User: The target is a zinc-finger domain-containing protein, annotated as a transcription factor, from unclassified Lentisphaerota, possibly just one domain of it. Where does the 71-residue minibinder sit?

Target: MQCPLCKKHTMALVEVAQDLTGSVCSACSGVWLDRARYDAWRVRLRGDLPETATPAQLDVSDNHKAKLCPQCGHMLLPYRVGHGLSFSIDYCGACGGVWCDRGEWDAIKAKNLHDNLHDIVSQNWQAAVRQSDVQASIEQSYARHLGPNYAKARELKSWLHGQSQKALILAYLADPKPAAP

Starting binder: MDKERLKEALRRAPESMRDDWPYYLQIYYFDRALDDPEALRLFQAARDAAQAGRWDEFIRHFIRLIERVEQ

Predicted structure:
Amino acid sequence: MQCPLCKKHTMALVEVAQDLTGSVCSACSGVWLDRARYDAWRVRLRGDLPETATPAQLDVSDNHKAKLCPQCGHMLLPYRVGHGLSFSIDYCGACGGVWCDRGEWDAIKAKNLHDNLHDIVSQNWQAAVRQSDVQASIEQSYARHLGPNYAKARELKSWLHGQSQKALILAYLADPKPAAP
Amino acid sequence: MDKERLKEALRRAPESMRDDWPYYLQIYYFDRALDDPEALRLFQAARDAAQAGRWDEFIRHFIRLIERVEQ
């Protein structure tokens, strides 16, 4: 099985979680998770997954290039993980396999999400992740553009949220006439 | 992905991706649009067209936004 990213190496079977074998590229460290092996592994899971004790200081590489499924040759589609992870995993809709770029599988394990791969690609998961992503993106843009003023603006926004007269306060603030000292 | 590939993907986008491209607009272009009044106008026009289901307008405005902010 050829690596879908680097194509320099045949991928090797490696234990990528307790009792789970994946195909790992020695050149780029990307991970391919076969659907049948993954599903069999999930059936063998007993109770809660152990929490990963090492917060991965992960060298994550979210590659944006189009990739073909190394198993069946169909296009892999990117799906946002969410839950504090900023990258996407690549999913084959034809065979159900998952590609993770370098460090992504370890980051998913660190968040205890690794038994949820097919849930991640679900429409409900993606809808929730996109809503959260949009909110975070808006905040990051305002933080960037407001610079040192962002902290005060956030304080005012939080205070304003608690006010029954929010709409009246906003109308007063929008009035272009300056307030008297 | 380079600017020309992005524009071509947008022009050829299937109906199944009509929720994906407005999401992509928001995530990747809102921040840069805040720096440039014309880019912000194009961003808002594209967003409004998508909300109204006017897909051809969405594509036209988003392509102009890409041309404006991508070098």

Model: The site combines the target's loops and strands from about D62 to G93 with a helical stretch from R130 to H145, which the binder's second helix lies against. All structures and binding effects here come from computation, not experiment.

User: What happens with M to I at position 1 and P to L at position 22?

Model: The pair is predicted to be advantageous and becomes the baseline. The binder's I1 grazes target K7 and K65, where M1 has no stable contact. Position 22 makes no lasting contact either way. Removing proline may steady the second helix, but neither swap is isolated.

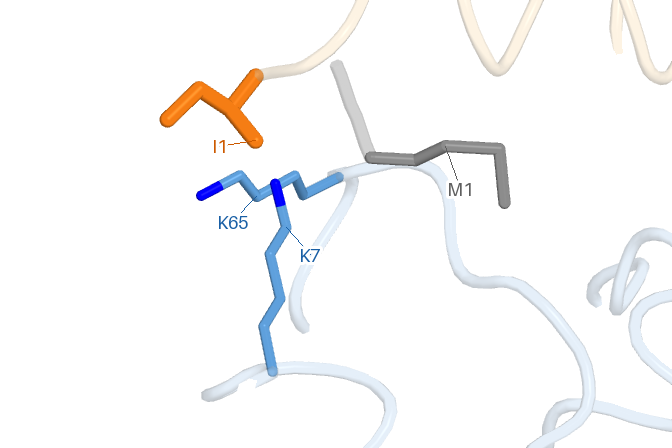
M to I at position 1 near target K7 and K65, with the old binder overlaid on the new pose, the old side chain gray, the new orange and target residues blue. Each close-up shows one of several predicted models, with close polar atoms joined by dashes; the description keeps to bonds found in a majority of the models.

User: And W to Y at position 21?

Model: Predicted affinity increases greatly, so Y21 is carried forward. In the second helix, tryptophan rests against target M75 and L77. Tyrosine keeps M75 and hydrogen-bonds to target H74, which binder R12 now also reaches. The smaller ring may fit this edge better.

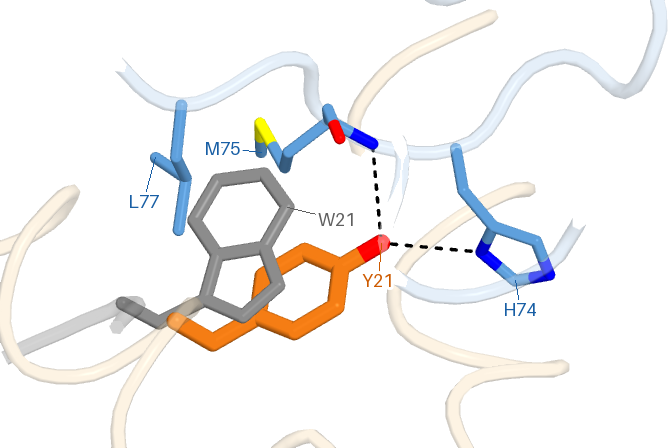
W to Y at position 21, with target H74, M75 and L77.

User: What about M to E at 17, I to D at 27 and F to L at 30?

Model: Computed binding goes up sharply, and all three enter the baseline. Binder M17 lies against target H74, G93 and A94, whereas E17 hydrogen-bonds to H74 and touches L77. D27 keeps isoleucine's contact with target V134, adding a salt bridge to R80 and a hydrogen bond to S137. L30 covers target I138, S141 and Y142 as phenylalanine does. Binder Y21 regains target L77, while R12 leaves H74. The new polar pairings plausibly help, though the credit is shared.

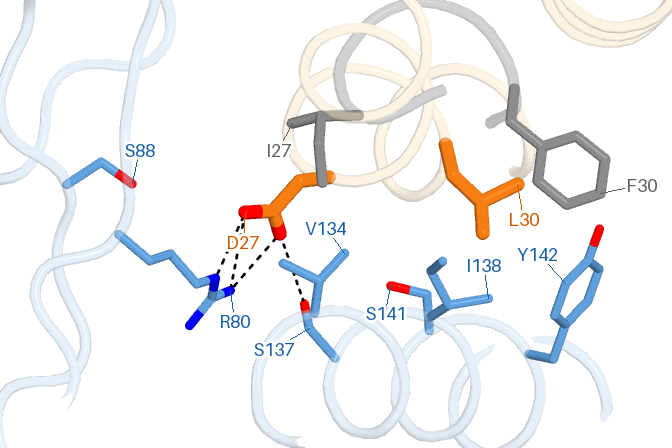
I to D at 27 and F to L at 30, with target R80, V134, S137, I138, S141 and Y142.

User: How does R to V at position 5 fare?

Model: It scores far below the baseline. Both residues touch target L68 from the first helix, but the mutant loses contacts elsewhere, including binder R32's hydrogen bond to the target H64 backbone. Valine favors helices less than arginine and may shift the binder.

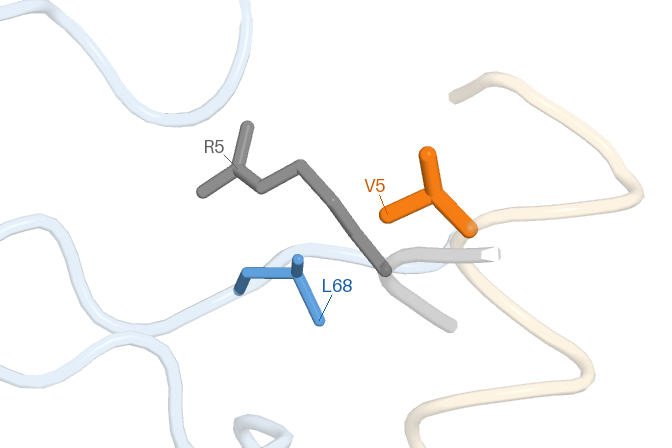
R to V at position 5, beside target L68.

User: E to W at position 70?

Model: This is expected to hurt badly. In the fourth helix, E70 leans on target K65 and hydrogen-bonds to the A66 backbone. Tryptophan holds neither contact, and binder R5 ends up near the like-charged target K7. A bulky ring seems ill suited to this polar loop.

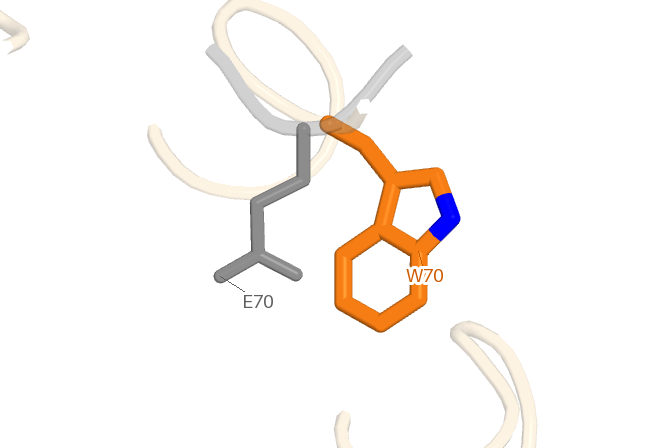
E to W at position 70, with the old binder overlaid on the new pose and no target residue near enough to draw.

User: Suppose Y goes to I at 21, and E to V at 70?

Model: Predicted affinity decreases, and the baseline stands. Binder I21 keeps target L77 but loses M75, and V70 gives up target K65 and A66. Either loss could be responsible.

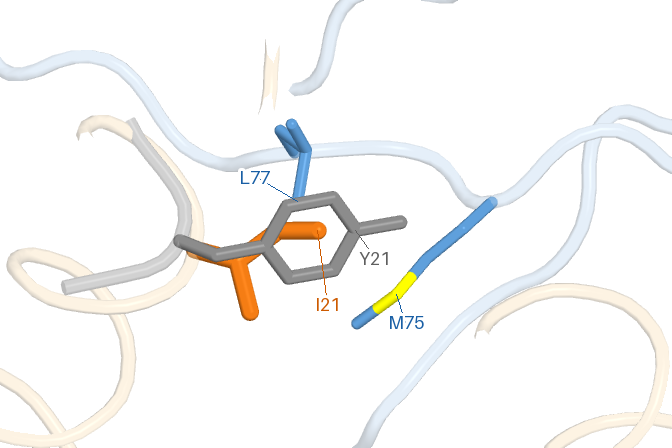
Y to I at position 21, with target M75 and L77.

User: What does A to R at position 9 do?

Model: It is predicted to be severely damaging, with no reliable placement of the binder. A9, in the first helix, sits against target M75, probably leaving too little room for a long, charged side chain.

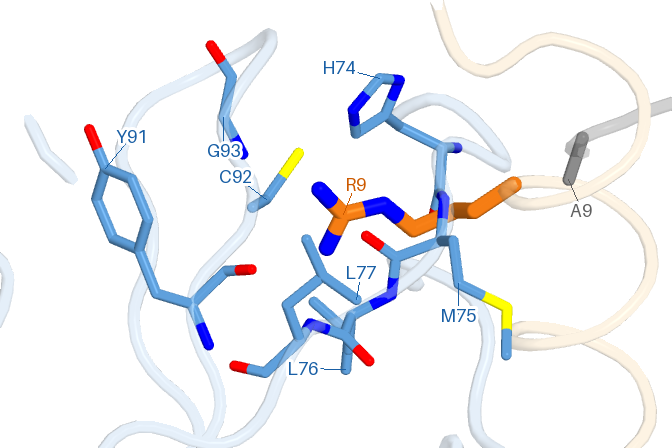
A to R at position 9, overlaid on the earlier design's pose, with target H74 through L77 and Y91 through G93.

User: And Y to F at 21, Y to R at 28 and D to P at 31?

Model: The set is predicted to be tolerated, scoring about level, and is not carried forward. Binder F21 retains target M75 and L77. R28 keeps target H64 and P78 and replaces tyrosine's hydrogen bond to D62 with salt bridges to D62 and D90, though it nears positive K67. P31 only brushes target S141 and H145, losing aspartate's hydrogen bonds and its salt bridge to R144. Gains and losses may cancel.

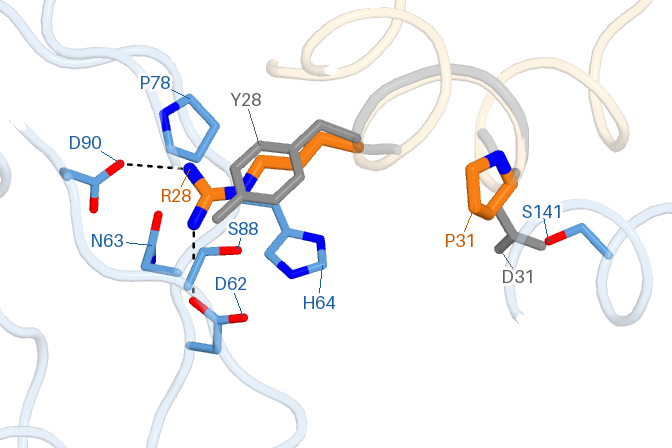
Y to R at 28 and D to P at 31, with target D62, H64, P78, D90 and S141.

User: How about D to Y at 20, Y to L at 24 and Y to H at 28?

Model: This mutant scores far below the baseline, and its binding mode is uncertain. In the baseline, binder D20 hydrogen-bonds to target Y79 and pairs with R130, Y24 lies over L77 and P78, and Y28 meets D62, H64 and P78. Disturbing them together may remove too much support.

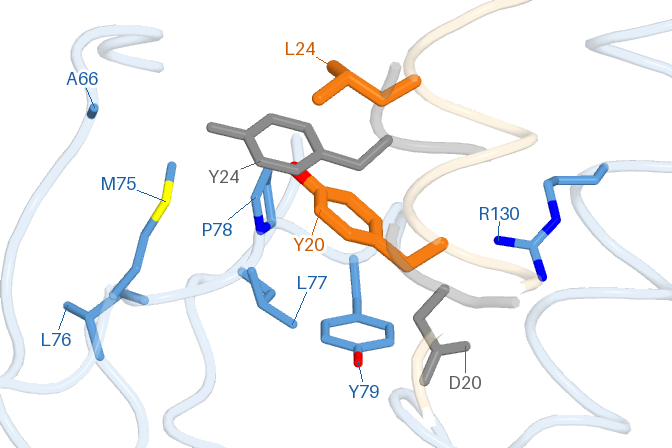
D to Y at 20 and Y to L at 24, with target A66, M75 through Y79 and R130.

User: R to D at position 12?

Model: Computed binding is essentially unchanged, so the baseline keeps R12. Neither residue holds a contact with the target here, which may be why this first-helix position accepts a charge reversal.

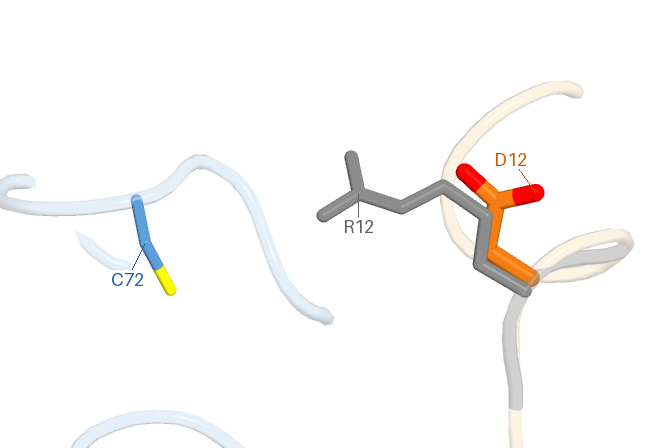
R to D at position 12, near target C72.

User: What comes of K to A at 3, Y to F at 24 and F to Y at 43?

Model: They are expected to hurt greatly, and no trustworthy complex emerges. Of these binder residues, only Y24 consistently touches the target, at L77 and P78. Its hydroxyl might matter, or the other swaps might disturb the fold; the contacts don't settle it.

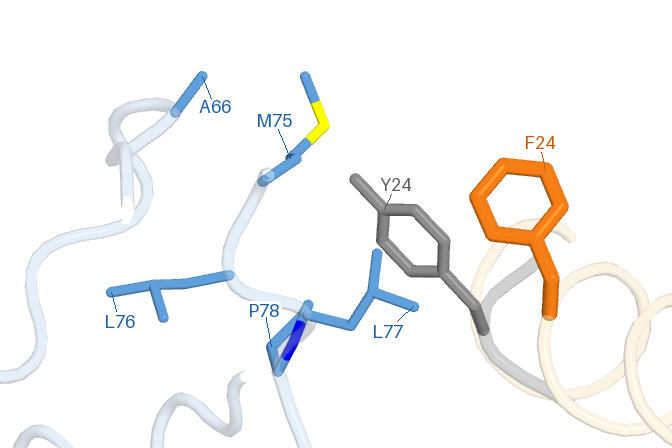
Y to F at position 24, with target A66 and M75 through P78.

User: And I back to M at position 1?

Model: The swap is predicted to be tolerated, with no clear change, and I1 stays. Isoleucine now touches target A66 and L68, while methionine touches K67 and L68. Either aliphatic side chain seems adequate.

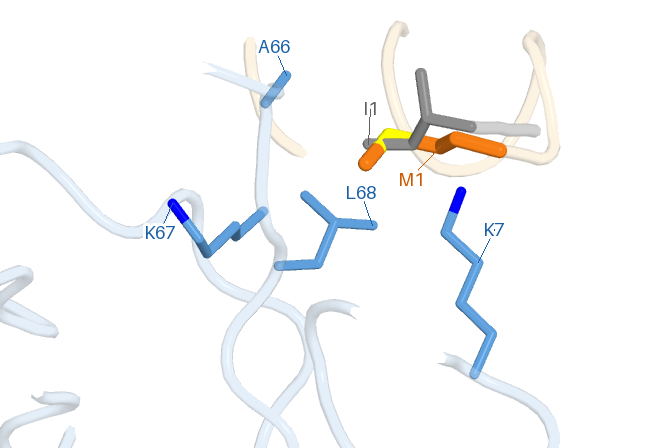
I to M at position 1, with target K7, A66, K67 and L68.

User: What about I to Y at 1, L to M at 6 and L to T at 34?

Model: Predicted affinity decreases steeply. Binder Y1 leaves target A66 and L68 and just skims K7. M6 adds those same A66 and L68 contacts to leucine's with M75. T34 hydrogen-bonds to target H145 but loses leucine's hold on S141 and Y142. The losses apparently outweigh the gains.

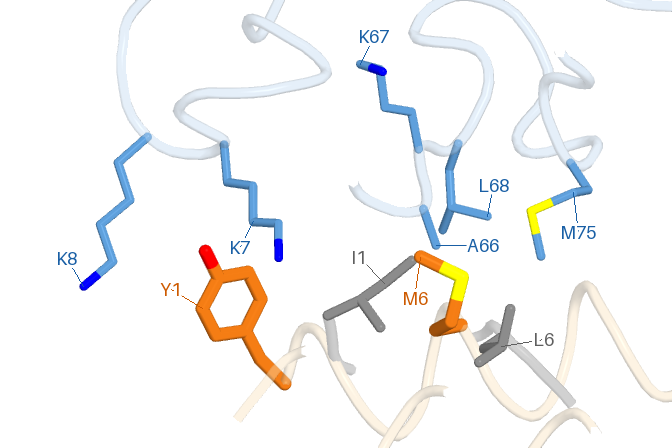
L to M at 6 and I to Y at 1, with target K7, A66, K67, L68 and M75.

User: L to V at position 34, alone?

Model: Computed binding goes down by a wide margin. Near the end of the second helix, leucine spans target S141, Y142 and H145, while valine reaches only H145. Binder L30 and D31 also lose contacts, suggesting that leucine seats this end against the target helix.

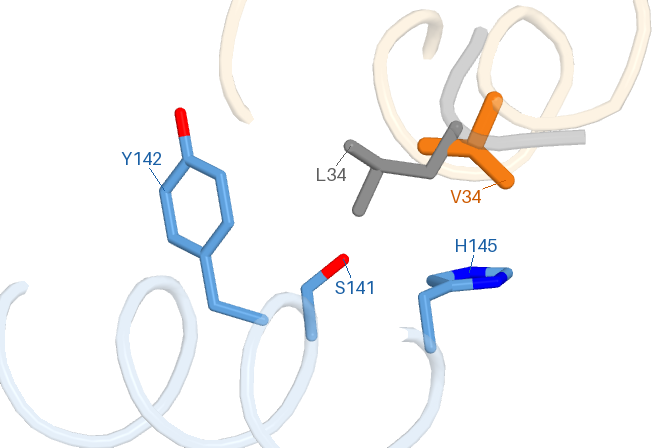
L to V at position 34, with target S141, Y142 and H145.

User: And L to A there?

Model: It scores below the baseline, though less severely than valine. Alanine also touches only target H145, but new hydrogen bonds appear, including binder R47 to target Y142. These, or alanine's greater liking for helices than valine or threonine, may cushion the loss.

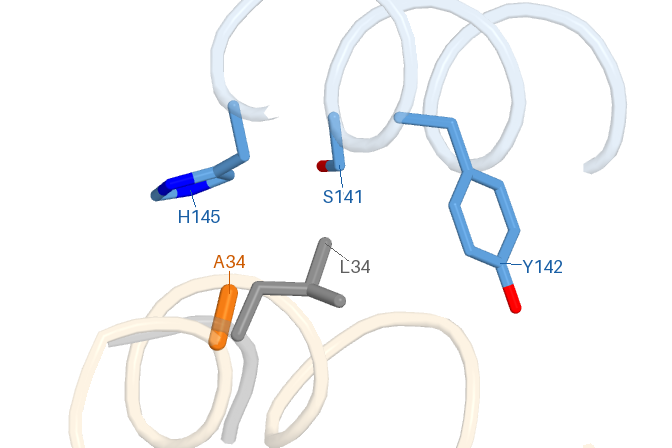
L to A at position 34, with target S141, Y142 and H145.

User: How do I to R at 1, Y to F at 24 and Q to Y at 26 fare?

Model: Together they are predicted to be highly damaging. Binder R1 loses target A66 and L68. F24 adds target A66 and M75 to L77 and P78, and Y26 touches I138 as glutamine does. Binder D27 loses target V134 and S137, hinting at a shifted helix. Both mutants containing F24 score poorly, but neither isolates it.

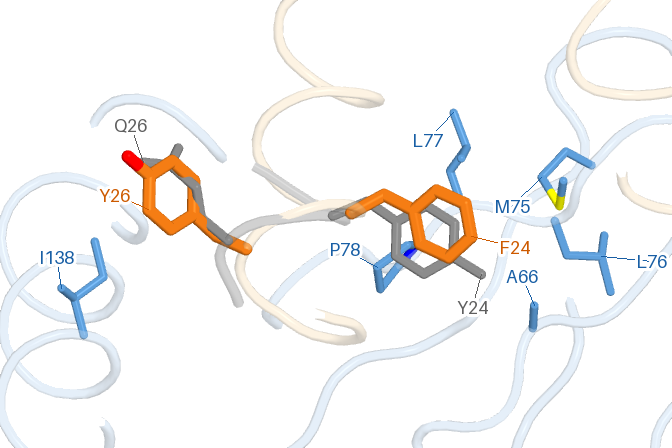
Y to F at 24 and Q to Y at 26, with target A66, M75 through P78 and I138.

User: I to F at 1 with E to T at 17?

Model: Predicted affinity decreases markedly. Binder F1 keeps target L68 and trades A66 for K7. T17 loses the hydrogen bond to target H74 and scarcely reaches L77. Threonine may be too short, though phenylalanine could share the blame.

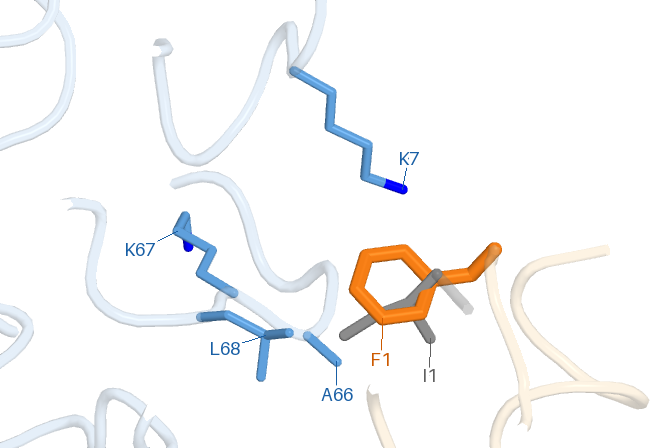
I to F at position 1, with target K7, A66, K67 and L68.

User: What does D to V at position 27 do?

Model: Computed binding goes down heavily. Valine still touches target V134 and S137 but cannot form the salt bridge to R80 or the hydrogen bond to S137. This lone swap suggests that aspartate contributes to the earlier gain at positions 17, 27 and 30.

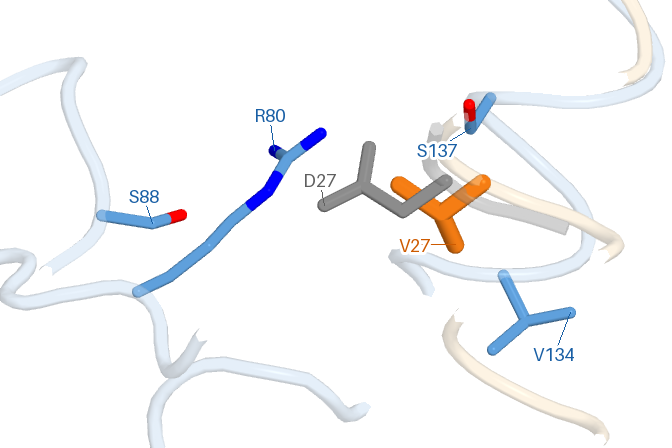
D to V at position 27, with target R80, S88, V134 and S137.

User: Which design comes out best, and what does this target want?

Model: The best carries I1, E17, Y21, L22, D27 and L30. It scores far above the start, with a confidently modelled interface.

Best binder: IDKERLKEALRRAPESERDDYLYYLQDYYLDRALDDPEALRLFQAARDAAQAGRWDEFIRHFIRLIERVEQ

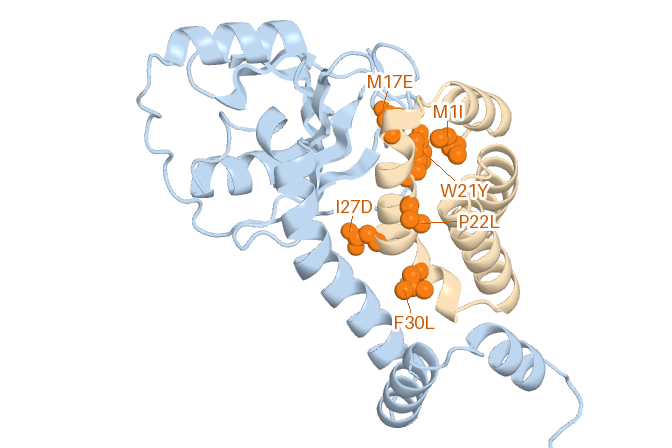
The final complex, with the target pale blue, the binder pale orange and side chains that differ from the start as orange spheres.

The predictions favor a second helix that mixes polar pairing with hydrophobic coverage. The firmest evidence supports binder D27 facing target R80 and S137, L34 spanning target S141, Y142 and H145, and a tyrosine-sized ring at 21 over target M75 and L77. Elsewhere, they favor small A9 against target M75, R5 beside target L68, and E70 at the target's K65 and A66 loop.

Binder E17, D20, Y24 and L30 also carry the modelled interface, meeting target H74, R130, P78 and I138 respectively, but they change only alongside other swaps. Binder position 12 accepts either charge, and position 1 takes isoleucine or methionine. The predictions argue against bulk at 9, hydrophobic replacements at 27 or 70, valine at 5, and shorter side chains at 34.